Student: The target is a ROK family domain protein from Oscillatoriaceae: MASGPYIAQQVRQSLTEQSQQGEIIRNLVNHQLDNITAQIVSQAANEGDELCQNAIKLAGWAIGVGIGNTANLINPQRFILGGGVTKAGDLFWHQVRQISRQTALPEVDFEIVPAQLGDEAPLWGAVALAETALEN

The starting nanobody is: QVKLEESGGGLVQAGGSLRLSCAASGSTFGIDRMGWFRQAPGKEREFVADIFLDTGSAYYADSVKGRFTIYRDNYKNTVYLQMNSLKPEDTAVYYCNAMKEYSTKQYWGQGTQVTVSS

Structure prediction before any mutation:
């Protein structure tokens, strides 16, 4: 759900519906909305594009809720997060960590790490894998 | 084993300013985020602001944007919260919070009272 292509799609849809917003992201892609990627959304958000900031926050929120709920169910030691969404910068990672912490029970501690093997990531978006659960 | 010591709270009139400090000591290796939460009587603890210590990227709750500024001194393992244009609704116990890189475990200070009178 909250994958790199999904973030780009959500921003493209928002730009189509709200022609008066997203000036930074529009300029970054020379008004060619099909060229929008999660990395470009992150760049625009860092430059102050509020539409892109909100898109990254929503993606981080969705992944964070998913991680926190999974942590409550199986109490894993670590989640490995892969895909292009992981390149969405500090705002994305802030949201993921904050929301997963809010969602998980206070007694459940875990790590969330980026995948180190970019070419070996099997998906177009983020994959949150409970390392302990994969061994079962 | 991570100890967080807050200071700088107190009583201030509406419109005034305070600066909170939080120094981290003990097992501080790996701390990559420090920040502040607050809790008013009868309310849940809420996020105020935090900062990534390596990049300096700062994040704020909507209720304090433009009035509060968080900043760091990495040599002292200390973060500061400059609170300007204070309002009575900012009255709360302010808690320092820290997290280590990749971890969701939170470390908390004891809290410092901020009271804003009208």
């Amino acid at each position: 759900m909250a994958s790199g292509p999904y973030i780009a799609q959500q921003v493209r849809q928002s730009l189509t519906e709200q022609s008066q917003q997203g000036e930074i992201i529009r300029n970054l892609v020379n008004h060619q909305l099909d060229n929008i990627t999660a990395q470009i959304v992150s760049q625009a958000a860092n430059e102050g594009d509020e539409l892109c900031q909100n898109a990254i926050k929503l993606a981080g929120w969705a992944i964070g809720v998913g991680i926190g709920n999974t942590a409550n169910l199986i109490n894993p030691q670590r989640f490995i997060l892969g895909g292009g969404v992981t390149k969405a910068g500090d705002l994305f990672w802030h949201q993921v960590r904050q929301i997963s912490r809010q969602t998980a029970l206070p007694e459940v501690d875990f790590e969330i790490v980026p995948a180190q093997l970019g070419d070996e990531a099997p998906l177009w978006g983020a994959v949150a894998l409970a390392e302990t659960a994969l061994e079962n | 084993q991570v100890k967080l010591e807050e200071s700088g709270g107190g009583l201030v009139q509406a419109g005034g300013s305070l600066r909170l400090s939080c120094a981290a000591s003990g097992s501080t290796f790996g701390i990559d985020r420090m920040g502040w939460f607050r809790q008013a009587p009868g309310k849940e603890r809420e996020f105020v602001a935090d900062i990534f210590l390596d990049t300096g990227s700062a994040y704020y709750a909507d209720s304090v944007k433009g009035r509060f500024t968080i900043y760091r001194d990495n040599y002292k393992n200390t973060v500061y919260l400059q609170m300007n244009s204070l309002k009575p609704e900012d009255t709360a116990v302010y808690y320092c919070n820290a997290m280590k890189e990749y971890s969701t475990k939170q470390y908390w200070g004891q809290g410092t009272q901020v009271t804003v009178s009208s």

Tutor: Every structure and binding effect here is a computed prediction, presumably a reasonable guess, but not a measurement.

Student: Numbering sequentially, binder Y102 pairs backbones with target I112 and rests against V113 and P114, while binder Q106 lies against target R101. Do Y102→H and Q106→R help or harm?

Tutor: They harm predicted binding badly, and no reliable complex emerges. Arginine may repel R101, but this mutant can't separate the replacements.

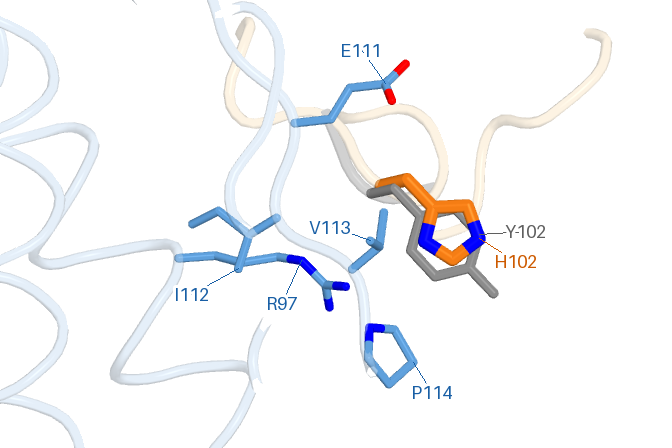
Y102→H near target I112, V113 and P114, with the old side chain gray, the new orange and target residues blue. In every panel, a dashed line is a polar contact in that particular model; the text counts only contacts that most of the models share.

Student: Binder T55 hydrogen-bonds to target D90. What's the likely effect of T55→N with Y102→F, beside target V113?

Tutor: Likely a large loss in binding, with no dependable pose. Asparagine may fit D90 poorly, though either replacement could be responsible.

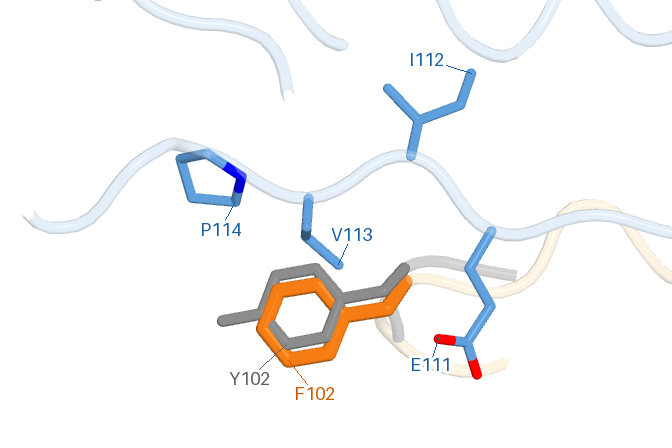
Y102→F near target I112, V113 and P114.

Student: Binder S57 also hydrogen-bonds to target D90. Should I prioritize S57→N with Q106→G, next to target R101?

Tutor: No, predicted binding falls. N57 keeps the hydrogen bond and binder F47 reaches target H94, but G106 leaves R101, and binder K100 loses its backbone bond to target R97. Glycine may loosen the CDR3 loop.

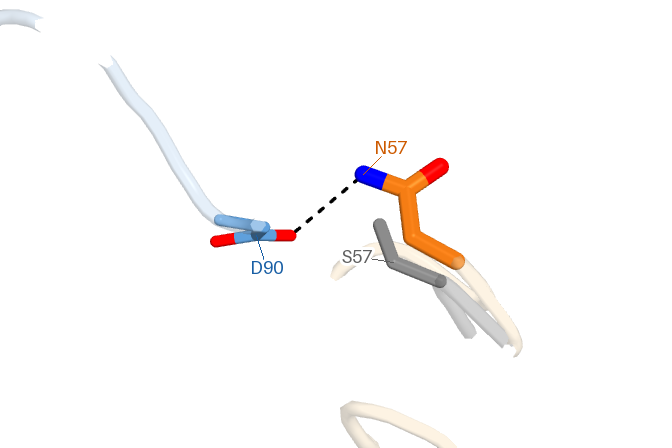
S57→N near target D90.

Student: Does Q106→R alone, at the contact with target R101, disrupt association?

Tutor: Yes, severely in the prediction, which finds no convincing pose. Two neighboring positive charges probably repel, which could also account for the first mutant.

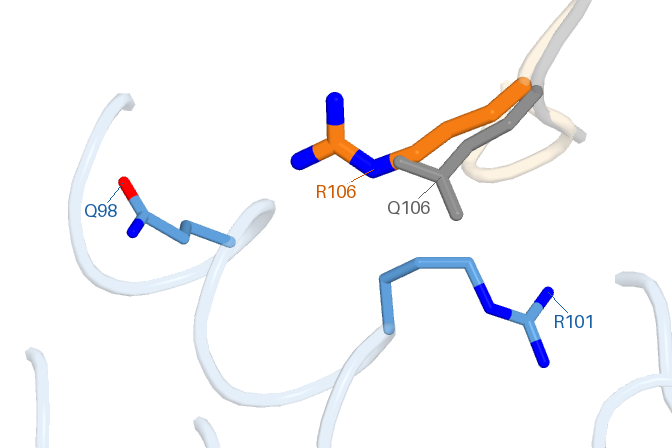
Q106→R near target Q98 and R101.

Student: And what does Y102→H alone, along target I112 to P114, do to the complex's strength?

Tutor: Nothing notable is predicted. H102 gives up P114 but keeps V113 and the backbone pairing with I112, so the P114 contact seems dispensable.

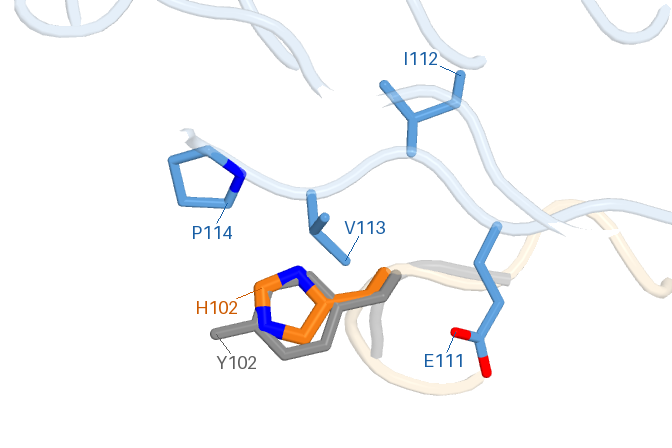
Y102→H near target I112, V113 and P114.

Student: Binder D50 hydrogen-bonds to target H94. Tell me plainly whether D50→H helps or harms.

Tutor: It does great harm to predicted binding, leaving no trustworthy pose. In these surroundings, the larger, mostly neutral ring apparently can't stand in for aspartate.

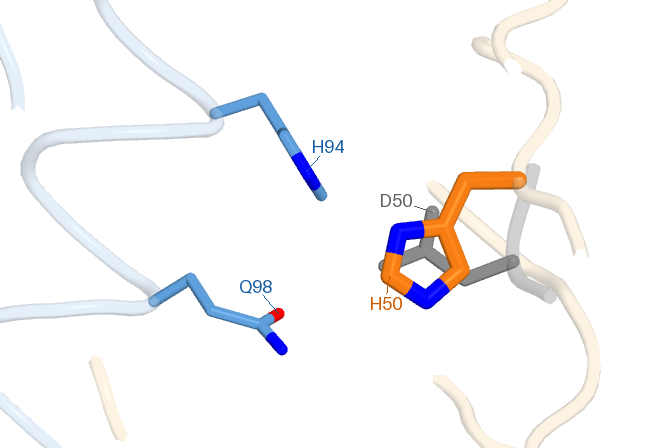
D50→H near target H94 and Q98.

Student: Binder S103 bonds through its backbone to target R97. What should I expect from S103→D with Y102→F, beside target V113?

Tutor: Likely weaker binding. F102 keeps tyrosine's contacts, whereas D103 loses the R97 bond and sits near target E111. Repulsion between those acids is a plausible cause, though it isn't isolated.

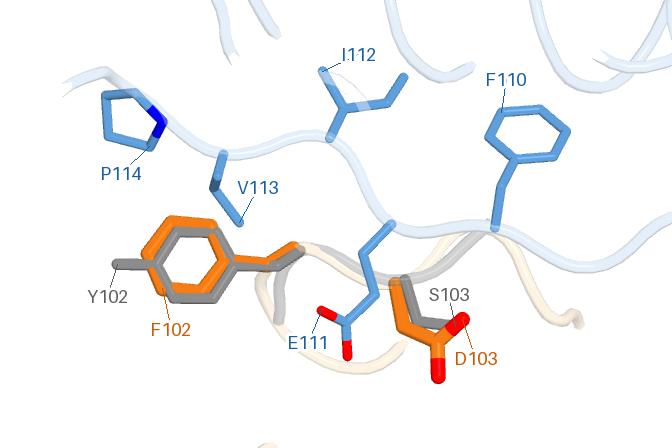
Y102→F and S103→D near target E111, I112 and V113.

Student: Binder D50 and S57 hydrogen-bond to target H94 and D90, respectively. Is D50→E with S57→L worth prioritizing?

Tutor: No, predicted binding drops sharply, with no credible pose. Leucine's side chain can't hydrogen-bond to D90, and glutamate may be too long. Either could matter.

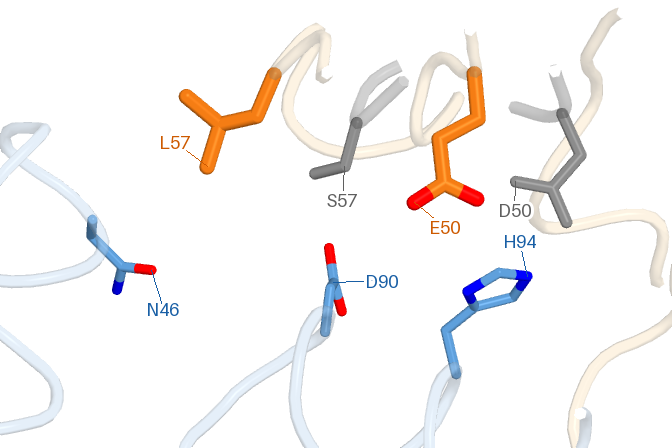
S57→L and D50→E near target D90 and H94.

Student: Binder R33 sits near the similarly positive target R97. Binder Y59 covers target D90, L91 and H94 and hydrogen-bonds to L91's backbone. Do R33→K and Y59→V disrupt association?

Tutor: No, predicted association is about unchanged. K33 only grazes R97, V59 retains L91 and H94, and binder F47 joins in at H94. Eased repulsion might offset the lost contacts.

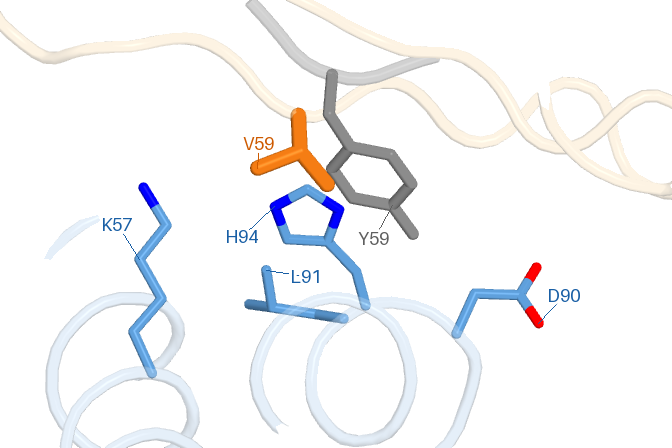
Y59→V near target D90, L91 and H94.

Student: What does Y59→F, on that same target patch, do together with Y102→H, beside target V113?

Tutor: The pair strengthens the modelled complex, and this mutant becomes the running best. F59 loses the hydrogen bond but still covers D90, L91 and H94, while H102 keeps I112 and V113. Since Y102→H alone is neutral, the gain points to F59 or the combination. Perhaps burying the hydroxyl costs as much as its bond repays, or more.

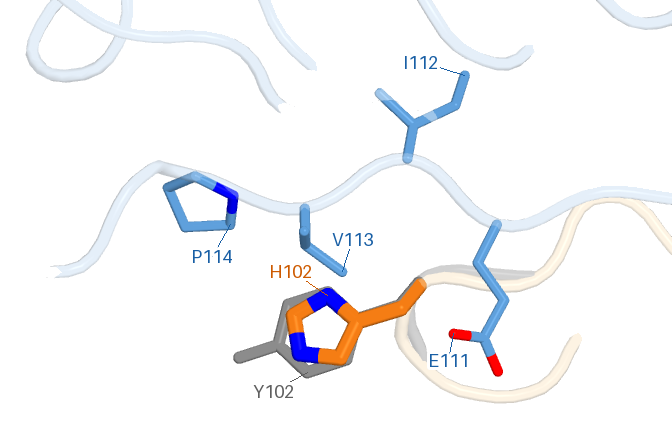
Y102→H near target I112, V113 and P114.

Student: In the running best, F59 covers that patch and S103 bonds to target R97. Do F59→T and S103→W help or harm?

Tutor: They're predicted to harm greatly, and the pose becomes uncertain. Threonine offers less nonpolar surface and tryptophan may crowd the interface, but their effects can't be separated.

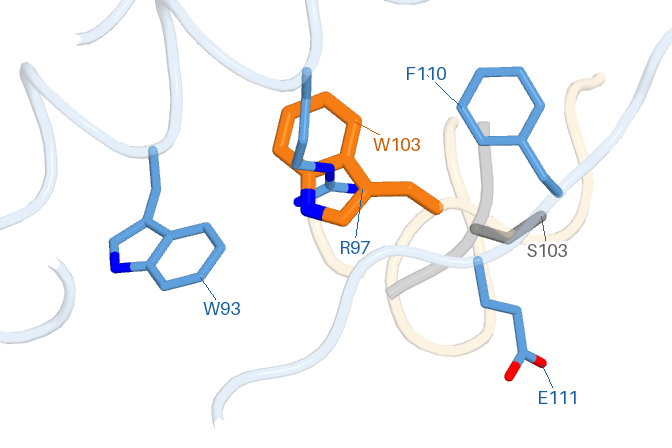
S103→W, laid onto the earlier design's pose, near target R97, F110 and E111.

Student: Binder F52 rests on target D90 and H94, as F59 does. What's the likely effect of F52→Y with F59→S?

Tutor: Likely a steep loss, with no well-defined complex. Serine would leave target L91 exposed, and the added hydroxyl at 52 may not fit.

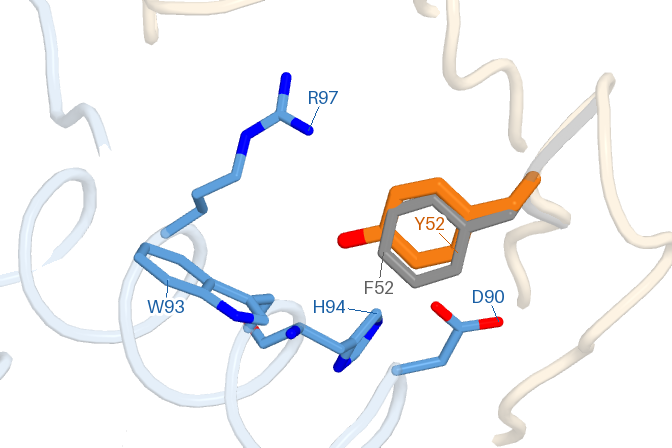
F52→Y, laid onto the earlier design's pose, near target D90, W93 and H94.

Student: Should I prioritize T55→A, at the hydrogen bond to target D90, with F59→Y, over target L91?

Tutor: No, predicted binding falls a long way. Y59 regains its bond to L91, but A55 has no stable contact, and binder S57 no longer nestles against D90. The weakened hold on D90 probably adds to any cost of restoring tyrosine.

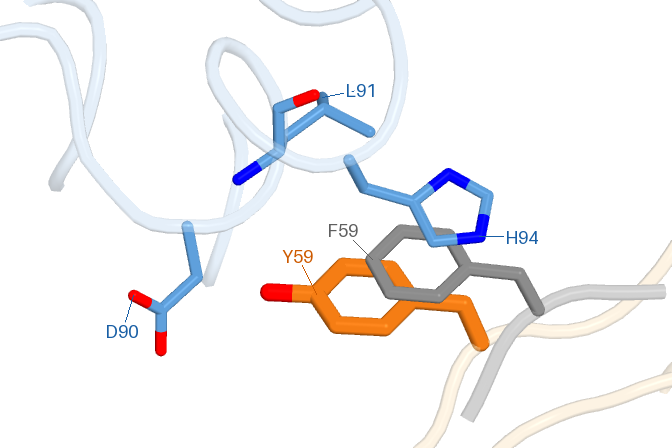
F59→Y near target D90, L91 and H94.

Student: Binder H102 pairs with target I112 and touches V113. Does H102→E disrupt association?

Tutor: Yes, drastically in the prediction, with no reliable pose. Glutamate removes the ring and brings negative charge toward target E111, so backbone pairing alone apparently isn't enough.

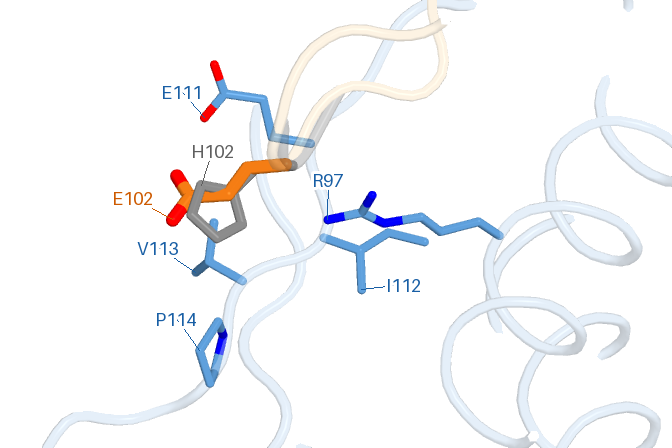
H102→E near target E111, I112 and V113.

Student: Binder T104 touches target F110 and I112, hydrogen-bonding twice to F110's backbone and once to R101. What does T104→V do to the complex?

Tutor: It strengthens it in the prediction, giving a new running best. V104 keeps only the backbone pairing with F110 among those bonds, but presses against R101, D109, F110 and I112. A methyl replacing the hydroxyl probably suits this largely nonpolar niche.

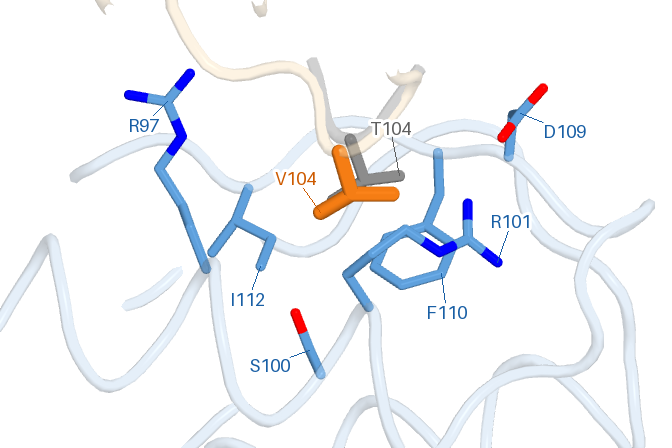
T104→V near target R101, D109, F110 and I112.

Student: Binder R33 and D50 now both touch and hydrogen-bond to target H94, with R33 still near R97. Do R33→I and D50→H help or harm?

Tutor: They help predicted binding, and both carry into the running best. I33 only brushes H94 and R97, H50 keeps the bond and contact with H94, and binder F47 also meets H94. D50→H fares badly in the starting design, so context matters. Perhaps D50 balances R33's charge and becomes replaceable once that charge goes, though the intervening replacements could also contribute.

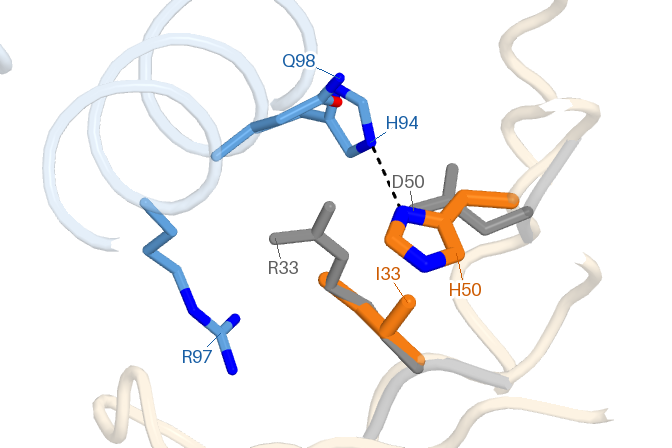
R33→I and D50→H near target H94 and R97.

Student: Binder F59 covers target D90, L91 and H94, and binder K105 touches target D109. What's the likely effect of F59→Y with K105→R?

Tutor: Likely no real change, so the running best stands. Y59 restores the L91 hydrogen bond and R105 still touches D109. Any advantage of phenylalanine may depend on context or be offset here.

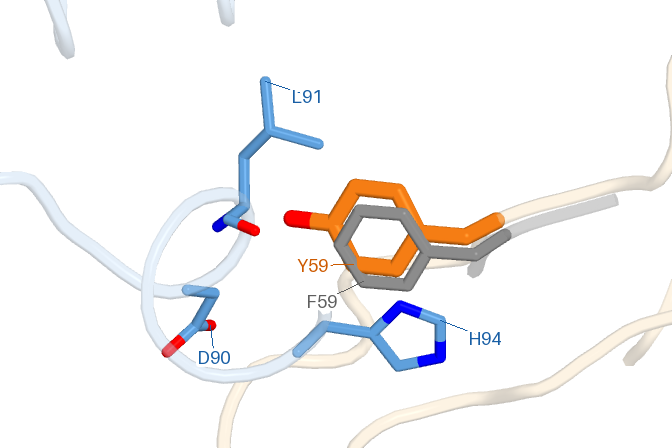
F59→Y near target D90, L91 and H94.

Student: Which design is best overall?

Tutor: The one carrying R33→I, D50→H, Y59→F, Y102→H and T104→V. It has a confidently modelled interface and is predicted to bind far better than the start: QVKLEESGGGLVQAGGSLRLSCAASGSTFGIDIMGWFRQAPGKEREFVAHIFLDTGSAFYADSVKGRFTIYRDNYKNTVYLQMNSLKPEDTAVYYCNAMKEHSVKQYWGQGTQVTVSS

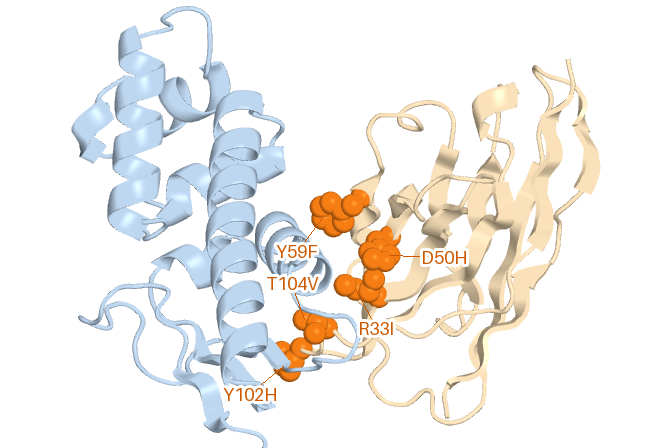
The final complex, with the target pale blue, the binder pale orange and side chains that differ from the start as orange spheres.

Student: What does this target want from a binder?

Tutor: Along the target helix bearing D90, L91 and H94, the predictions favor small hydrogen-bonding side chains at binder 55 and 57, and aromatic cover from F47, F52 and F59. They favor H50 when accompanied by uncharged I33, while binder D32 keeps its salt bridge to target R97.

Along target F110 to I112, they favor backbone pairing from CDR3, with a ring at binder 102 and a compact nonpolar valine at 104. Small S103, neutral Q106 and a basic residue at 105 fit alongside.

They disfavor arginine at 106, glutamate at 102, and H50 in the starting context. Less certainly, since these come in pairs, avoid losing the hydroxyls at 55 and 57, small polar residues at 59, and acidic or bulky ones at 103.